# Mutating a minibinder against a DUF4087 domain protein

The surface this binder covers is a patch of β-strand bordered by loops and the end of the chain. It belongs to the target, a DUF4087 domain-containing protein from Alphaproteobacteria.

Target sequence: MRRIALAVLFAAQACAGAALAETRCGWVVNPTPGNWWLTDSKGEWIMMTQGVDRDPGMDRIPDTAGRNWVETNSGGHGYGCGCMGGAYDAKTKMVTKIASFAWKPLSACRKDKGLKAPE

Starting design, an 85-residue helical minibinder: SGPAPPGETPAEHRRRRAREREAAREELLRALPEPELQSEEGLARLRAPDLRESLQMIRAQAIASGRNPEEALRRQIRRMLIPLA

The two are predicted to dock like this:
């Protein structure tokens, strides 16, 4: 009498993992139309570049930081302080997805010793 | 970029945009090492008009704030090259 052990292998489905969202806080800089980046303690993270057909979800960023904005160029261009949750690609230094965003008081970035004010 | 040709397909659109990105990348790479291309006159000769305007604003803001305009332009050009690579 042969005993046949049926090993039923359930292959674990590889979940295509959602990119892990991480939050970075720092200077959010828009010095010219269509050019946006976040500067935190680890460097500059590119959000948008003029002429590039790429949008990481800029609609998540409120249109105004109110009084918490420093105008450096005409047309309301300048910088503010923000916290942005999203996907940050360390190899390319690009923000690939914006999941959440909050403008902060300018003082939040100014008192951060790891941040140099934008030019 | 200029206006889309009439009747452009999505594939034709993507190819045209890719050529425009490469042309912009090449202009930025030429400008990065050349101080004369970073002058007011040099920037005025850039062919991509939205690129020209943005770099002129960066240069003007650096001058107004007492910073080195060529350094400010080089930093901006390097940032713009990242997504074009």
């Amino acid at each position: 009498m042969r005993r046949i052990a049926l090993a039923v292998l359930f292959a674990a489905q590889a979940c295509a993992g959602a990119a892990l969202a991480e939050t970075r806080c720092g200077w959010v800089v828009n010095p010219t139309p269509g050019n946006w980046w976040l500067t935190d303690s680890k460097g500059e993270w590119i959000m948008m570049t003029q002429g590039v057909d790429r949008d990481p979800g800029m609609d998540r960023i409120p249109d105004t930081a109110g009084r918490n904005w420093v105008e450096t160029n005409s047309g309301g261009h300048g910088y503010g302080c923000g916290c942005m949750g999203g996907a940050y690609d360390a190899k390319t230094k690009m923000v690939t997805k914006i999941a959440s965003f909050a403008w902060k008081p300018l003082s939040a970035c100014r008192k951060d010793k790891g941040l140099k004010a934008p030019e | 970029s200029g206006p889309a040709p009439p009747g452009e397909t999505p594939a034709e659109h993507r190819r045209r945009r890719a050529r425009e990105r490469e042309a912009a990348r090449e202009e930025l790479l030429r400008a990065l090492p050349e101080p004369e291309l970073q002058s007011e006159e040099g920037l005025a000769r850039l062919r991509a008009p939205d690129l020209r305007e943005s770099l002129q604003m960066i240069r003007a803001q650096a001058i107004a704030s007492g910073r080195n305009p060529e350094e400010a332009l080089r930093r901006q050009i390097r940032r713009m090259l990242i997504p074009l690579a």

The target's strands contribute Trp37, Glu44, Ile46 and Met94, while its loops supply, among others, Pro31 to Pro33, Asn35, Thr49 to Arg54, Thr72 and the terminal Glu119. Every structure and outcome here reflects a computer model's view of the interface, not a laboratory measurement.

## 1. p.Pro83Ala

Binder Pro83 sits in helix 4, with unknown contacts because the starting design cannot be placed reliably on the target. The p.Pro83Ala mutation shifts predicted binding favorably and is carried forward. Ala83 rests against target Val52 and forms a backbone hydrogen bond with target Arg54. Proline lacks a backbone NH, so removing it may let the helix settle.

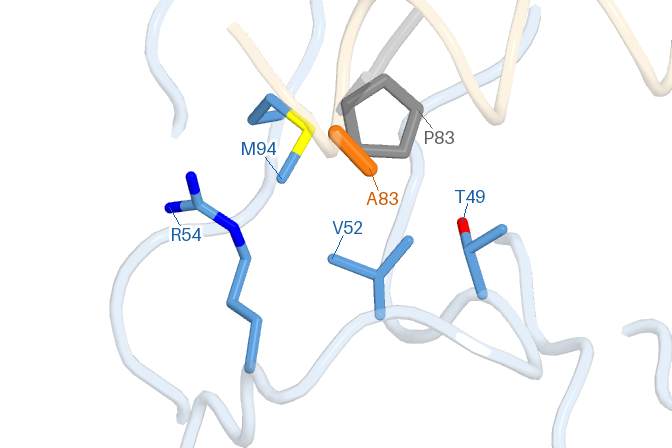
Binder p.Pro83Ala, old side chain gray and new one orange, with target Thr49, Val52, Arg54 and Met94 in blue. The close-ups each come from a single predicted structure, whose polar contacts are dashed; the text goes by what most predictions agree on, which may be fewer bonds.

## 2. p.Ala83Glu

The binder's new Ala83, beside target Val52 and Arg54, becomes glutamate. Calculations indicate that this disfavors complex formation, so alanine stays. No dependable binding geometry emerges, perhaps because a longer, charged side chain fits poorly beside valine.

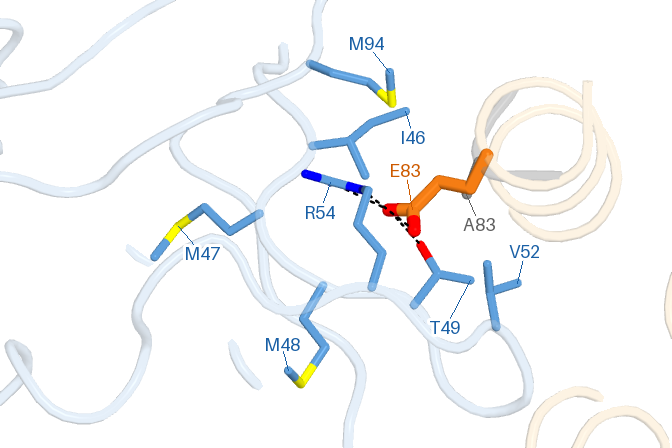
Binder p.Ala83Glu with nearby target residues, including Ile46, Thr49, Val52 and Arg54.

## 3. p.Ile58Gln

Binder Ile58, in helix 3, leans against target Thr32. The p.Ile58Gln substitution reduces predicted affinity and is dropped. The binder's placement becomes uncertain, suggesting that a flexible, polar amide is a poor substitute for compact hydrocarbon.

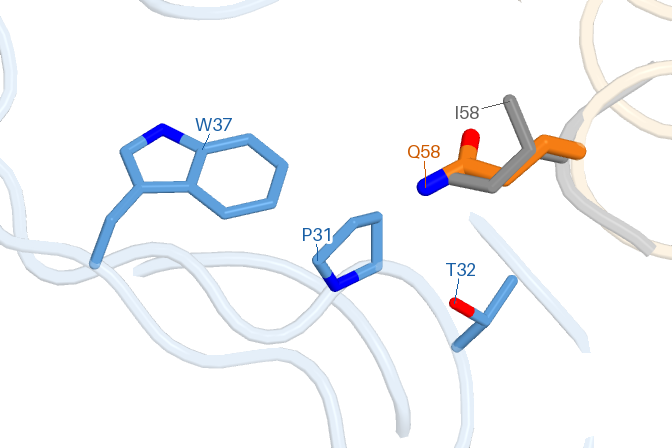
Binder p.Ile58Gln with target Pro31, Thr32 and Trp37.

## 4. p.Arg67Val

From a binder loop, Arg67 lies along target Glu119, forming a salt bridge and hydrogen-bonding to its backbone. The p.Arg67Val variant is predicted to bind far worse and is discarded. It has no reliable pose, plausibly because short, nonpolar valine cannot hold the target's acidic end.

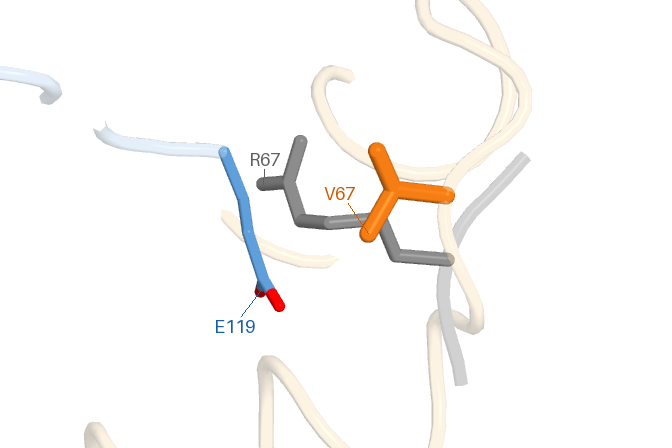
Binder p.Arg67Val with target Glu119.

## 5. p.Arg79Lys

Binder Arg79, in helix 4, stretches across target Trp37 and Ile46 and forms a salt bridge with target Glu44. If p.Arg79Lys is introduced, binding is expected to weaken sharply, so arginine stays. The complex becomes ill defined although the charge is preserved. Arginine's flat guanidinium group probably suits the aromatic ring and carboxylate better than lysine's amine does.

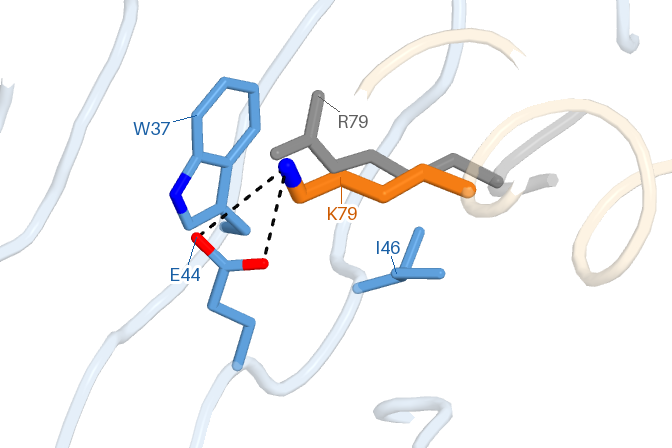
Binder p.Arg79Lys with target Trp37, Glu44 and Ile46.

## 6. p.Ile58Tyr

Binder Ile58, next to target Thr32, now becomes aromatic. Placed in the best design so far, p.Ile58Tyr shifts computed binding unfavorably and is set aside. No clear pose results. Tyrosine may be too bulky, and like glutamine it lacks isoleucine's compact, nonpolar shape.

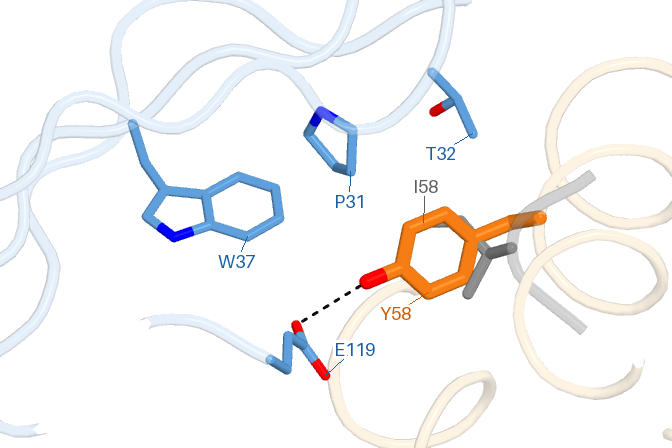
Binder p.Ile58Tyr with target Pro31, Thr32, Trp37 and Glu119.

## 7. p.Ser65Arg

Binder Ser65, in helix 3, only grazes target Glu119. Calculations indicate that p.Ser65Arg strongly favors complex formation, and it joins p.Pro83Ala. Arg65 contacts target Thr72 and hydrogen-bonds to the backbone of target Glu119, while binder Ser54 loses a hydrogen bond to target Gln50. Longer reach and positive charge near an acidic terminus likely outweigh that loss.

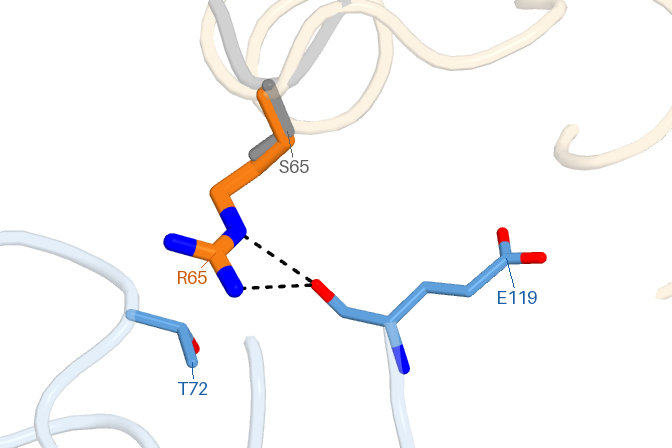
Binder p.Ser65Arg with target Thr72 and Glu119.

## 8. p.Ile58Ala

In this updated design, binder Ile58 still meets target Thr32. The p.Ile58Ala substitution greatly reduces modelled affinity and is dropped. Alanine hardly reaches the threonine, binder Leu51 loses contact with target Gly51, and binder Ile82 with target Thr92. Isoleucine may have the size and shape to seat the wider interface.

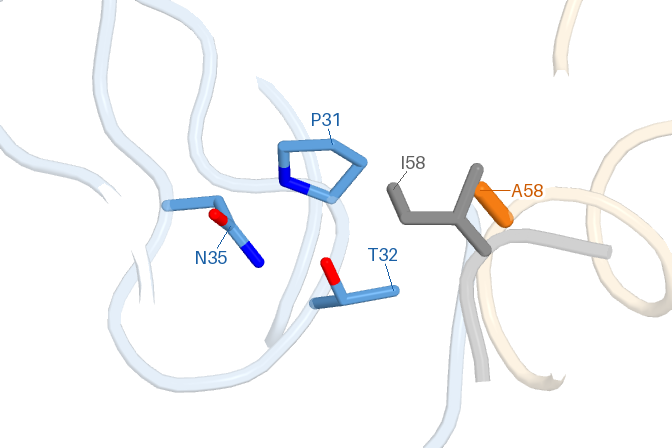
Binder p.Ile58Ala with target Pro31, Thr32 and Asn35.

## 9. p.Met57Phe

Binder Met57, in helix 3, nestles against target Thr32 and Pro33. The p.Met57Phe variant is predicted to bind much worse, so methionine remains. The variant cannot be positioned with confidence; a rigid ring may fail to follow a loop surface that flexible methionine can.

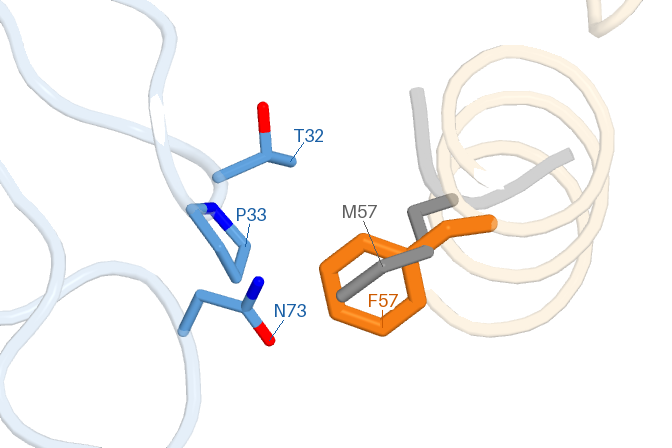
Binder p.Met57Phe with target Thr32, Pro33 and Asn73.

## 10. p.Arg79Glu

This mutation reverses the charge of binder Arg79, the partner of target Trp37, Glu44 and Ile46. If it is introduced, binding is expected to weaken greatly, and it is not kept. The pose becomes unreliable, plausibly because guanidinium packing is lost and repulsion replaces the salt bridge.

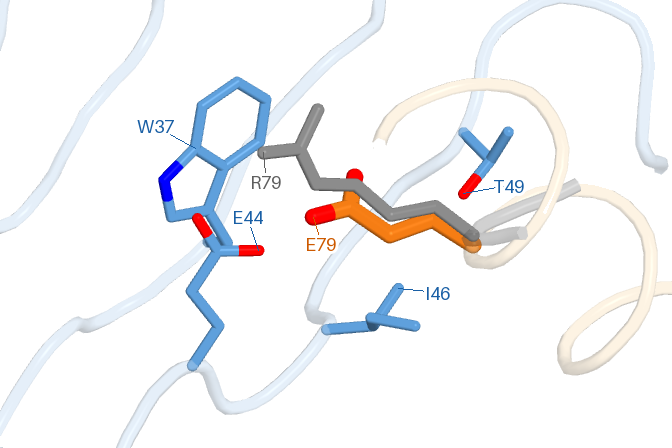
Binder p.Arg79Glu, laid onto the earlier design's pose, with target Trp37, Glu44, Ile46 and Thr49.

## 11. p.Arg79Lys

Lysine again replaces binder Arg79 opposite target Trp37, Glu44 and Ile46, now with binder Arg65 present. The mutation shifts predicted binding very unfavorably and is discarded. Placement is again uncertain, so the added contacts at the target's terminus apparently cannot compensate.

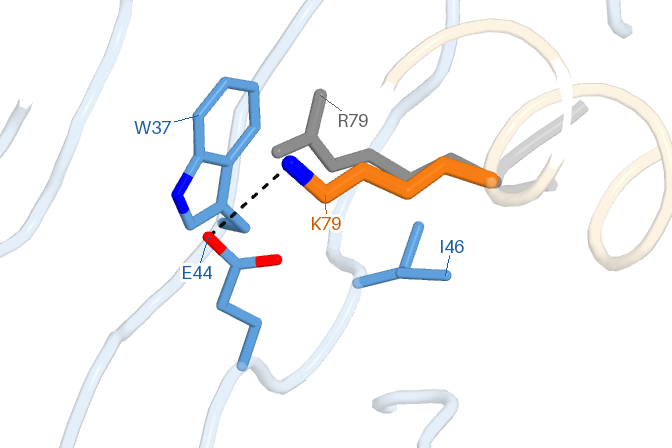
Binder p.Arg79Lys beside target Trp37, Glu44 and Ile46.

## 12. p.Arg79Ser

Small, polar serine takes the place of binder Arg79 at the same strand patch. Calculations indicate that this strongly disfavors complex formation, so arginine is retained. No convincing complex appears, and serine is probably too short to cover target Trp37 or reach target Glu44.

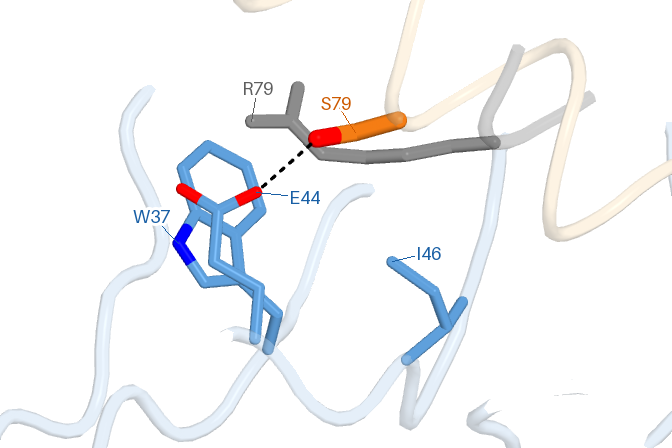
Binder p.Arg79Ser with target Trp37, Glu44 and Ile46.

## 13. p.Leu51Ala

Binder Leu51, in helix 3, touches target Gly51. The p.Leu51Ala substitution sharply reduces computed affinity and is dropped. The binding geometry is unresolved. Leucine's bulk may cover the backbone that glycine leaves exposed, or support the binder's own fold.

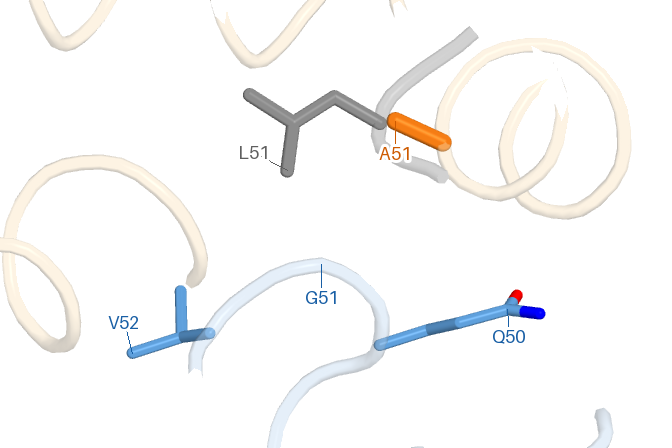
Binder p.Leu51Ala with target Gln50, Gly51 and Val52.

## 14. p.Ser54Ala

Binder Ser54, in helix 3, hydrogen-bonds to target Asn35 and touches target Gln50. The p.Ser54Ala variant is predicted to bind far worse, so serine stays. Alanine keeps the glutamine contact but loses the hydrogen bond, and binder Asp50 parts from target Gly51. The hydroxyl likely helps align the helix.

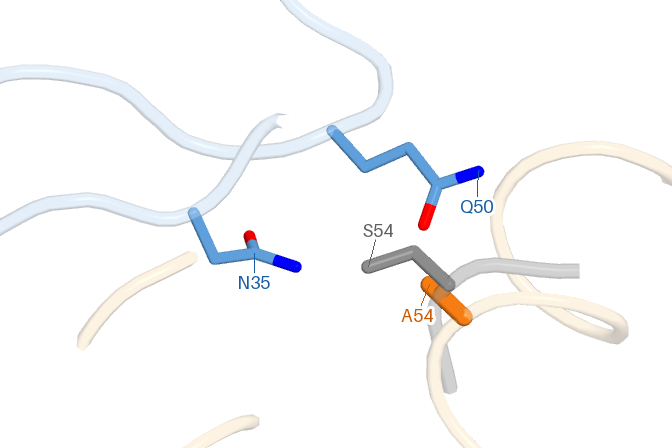
Binder p.Ser54Ala with target Asn35 and Gln50.

## 15. p.Met80Gln

Binder Met80, in helix 4, lies against target Thr49. If p.Met80Gln is introduced, binding is expected to improve, and the mutation is carried forward. Gln80 keeps that contact and hydrogen-bonds to the backbone of target Gln50, suggesting that an amide suits this loop.

Elsewhere, binder Glu53 gains a hydrogen bond to target Gln50, as does binder Gln61 to target Thr72. Binder Arg75 forms a salt bridge with target Glu119. Binder Leu51 leaves target Gly51, so that contact alone seems not to explain leucine's importance.

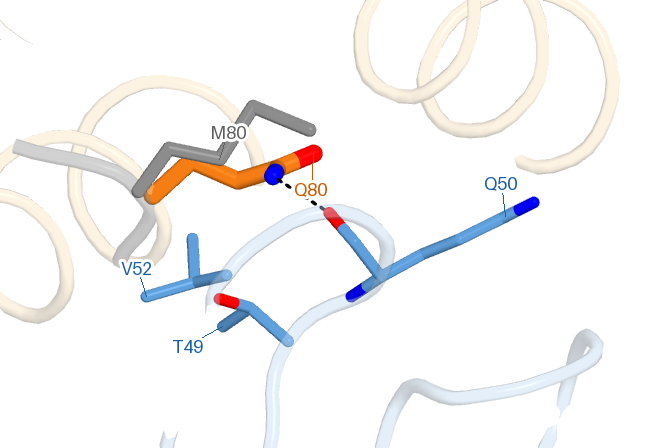
Binder p.Met80Gln with target Thr49, Gln50 and Val52.

## 16. p.Asp50Tyr

Binder Asp50, early in helix 3, sits against target Gly51. Placed in the best design so far, p.Asp50Tyr shifts modelled binding very unfavorably and is discarded. No trustworthy pose remains. The ring may crowd the target loop, or the helix may miss an acidic residue near its start.

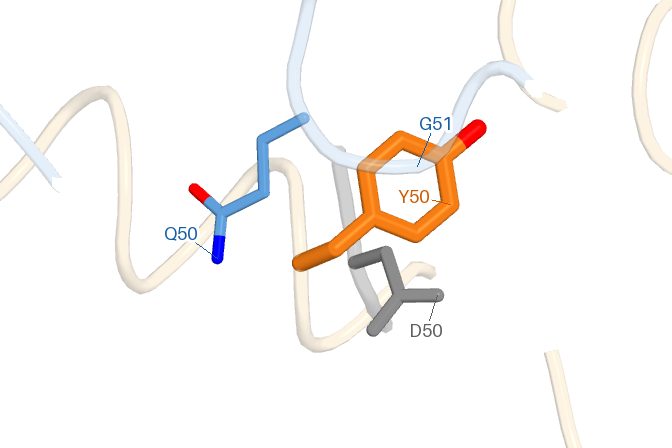
Binder p.Asp50Tyr with target Gln50 and Gly51.

## 17. p.Arg79Leu

Hydrophobic leucine replaces binder Arg79 against target Trp37, Glu44 and Ile46. Calculations indicate that this heavily disfavors complex formation, so arginine stays. The variant finds no secure placement. Leucine offers nonpolar surface but no salt bridge, and this patch seems to need arginine's combination of reach, shape and charge.

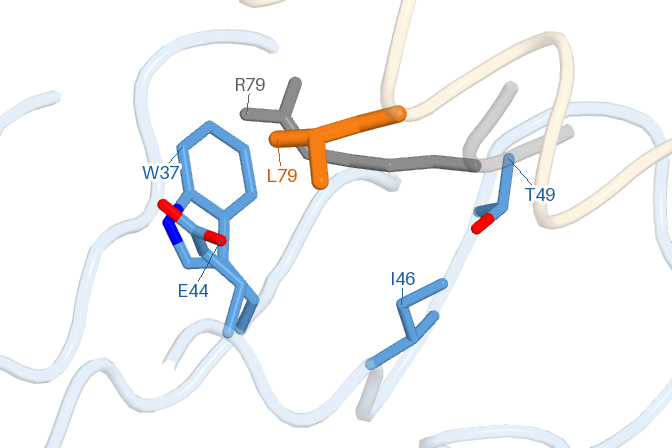
Binder p.Arg79Leu with target Trp37, Glu44, Ile46 and Thr49.

## 18. p.Ala48Asp

Binder Ala48, in the loop before helix 3, makes no consistent contact with the target. The p.Ala48Asp substitution enhances predicted affinity and is kept. Asp48 has no lasting target contact either, but binder Arg17 gains a hydrogen bond to the backbone of target Gly51, and binder Asp50 and Glu53 settle against target Gln50. The effect appears indirect, and the contacts do not reveal its cause.

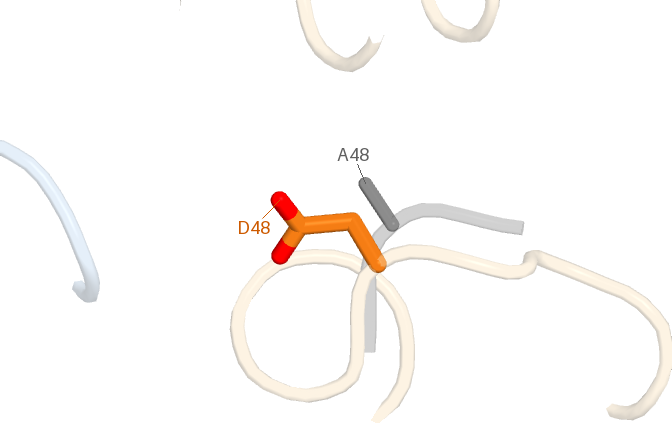
Binder p.Ala48Asp, with no target residue close enough to be drawn.

## The resulting design

The best design overall carries p.Ala48Asp + p.Ser65Arg + p.Met80Gln + p.Pro83Ala. It is predicted to bind far better than the start, with a confidently modelled interface.

Final sequence: SGPAPPGETPAEHRRRRAREREAAREELLRALPEPELQSEEGLARLRDPDLRESLQMIRAQAIARGRNPEEALRRQIRRQLIALA

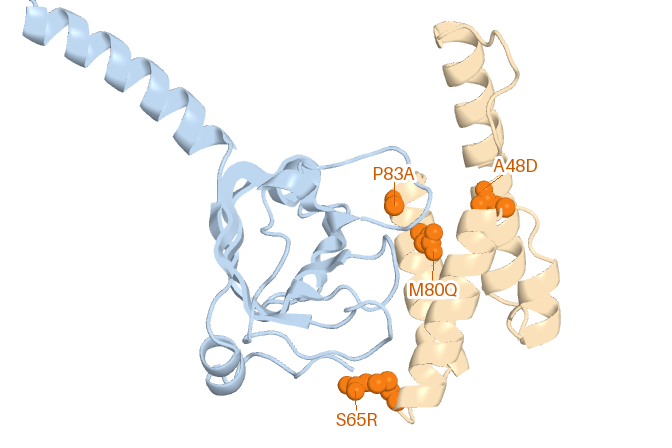
The whole final complex, target pale blue and binder pale orange, with side chains that differ from the start as orange spheres.

## What this target wants from a binder

The predictions favor an interface carried mainly by binder helices 3 and 4. On helix 4, they favor Arg79 facing target Trp37, Glu44 and Ile46, a hydrogen-bonding glutamine at position 80, and a small alanine at 83. Binder Ile82 and Leu84 add hydrophobic contacts, though neither is tested by mutation.

On helix 3, they favor flexible Met57 and branched Ile58 against target Thr32, the hydroxyl of binder Ser54 toward target Asn35, and a compact Asp50 and bulky Leu51 at the helix's start. The target's terminal Glu119 suits long, positive side chains, supplied by binder Arg65, Arg67 and Arg75. From helix 1, binder Arg17 pairs with target Asp53.

In the binder, the predictions argue against replacing Arg79, even with lysine, or exchanging Arg67 for valine. They also disfavor the aromatic rings tried at positions 50, 57 and 58, alanine at 51, 54 or 58, glutamine at 58, and proline or glutamate at 83.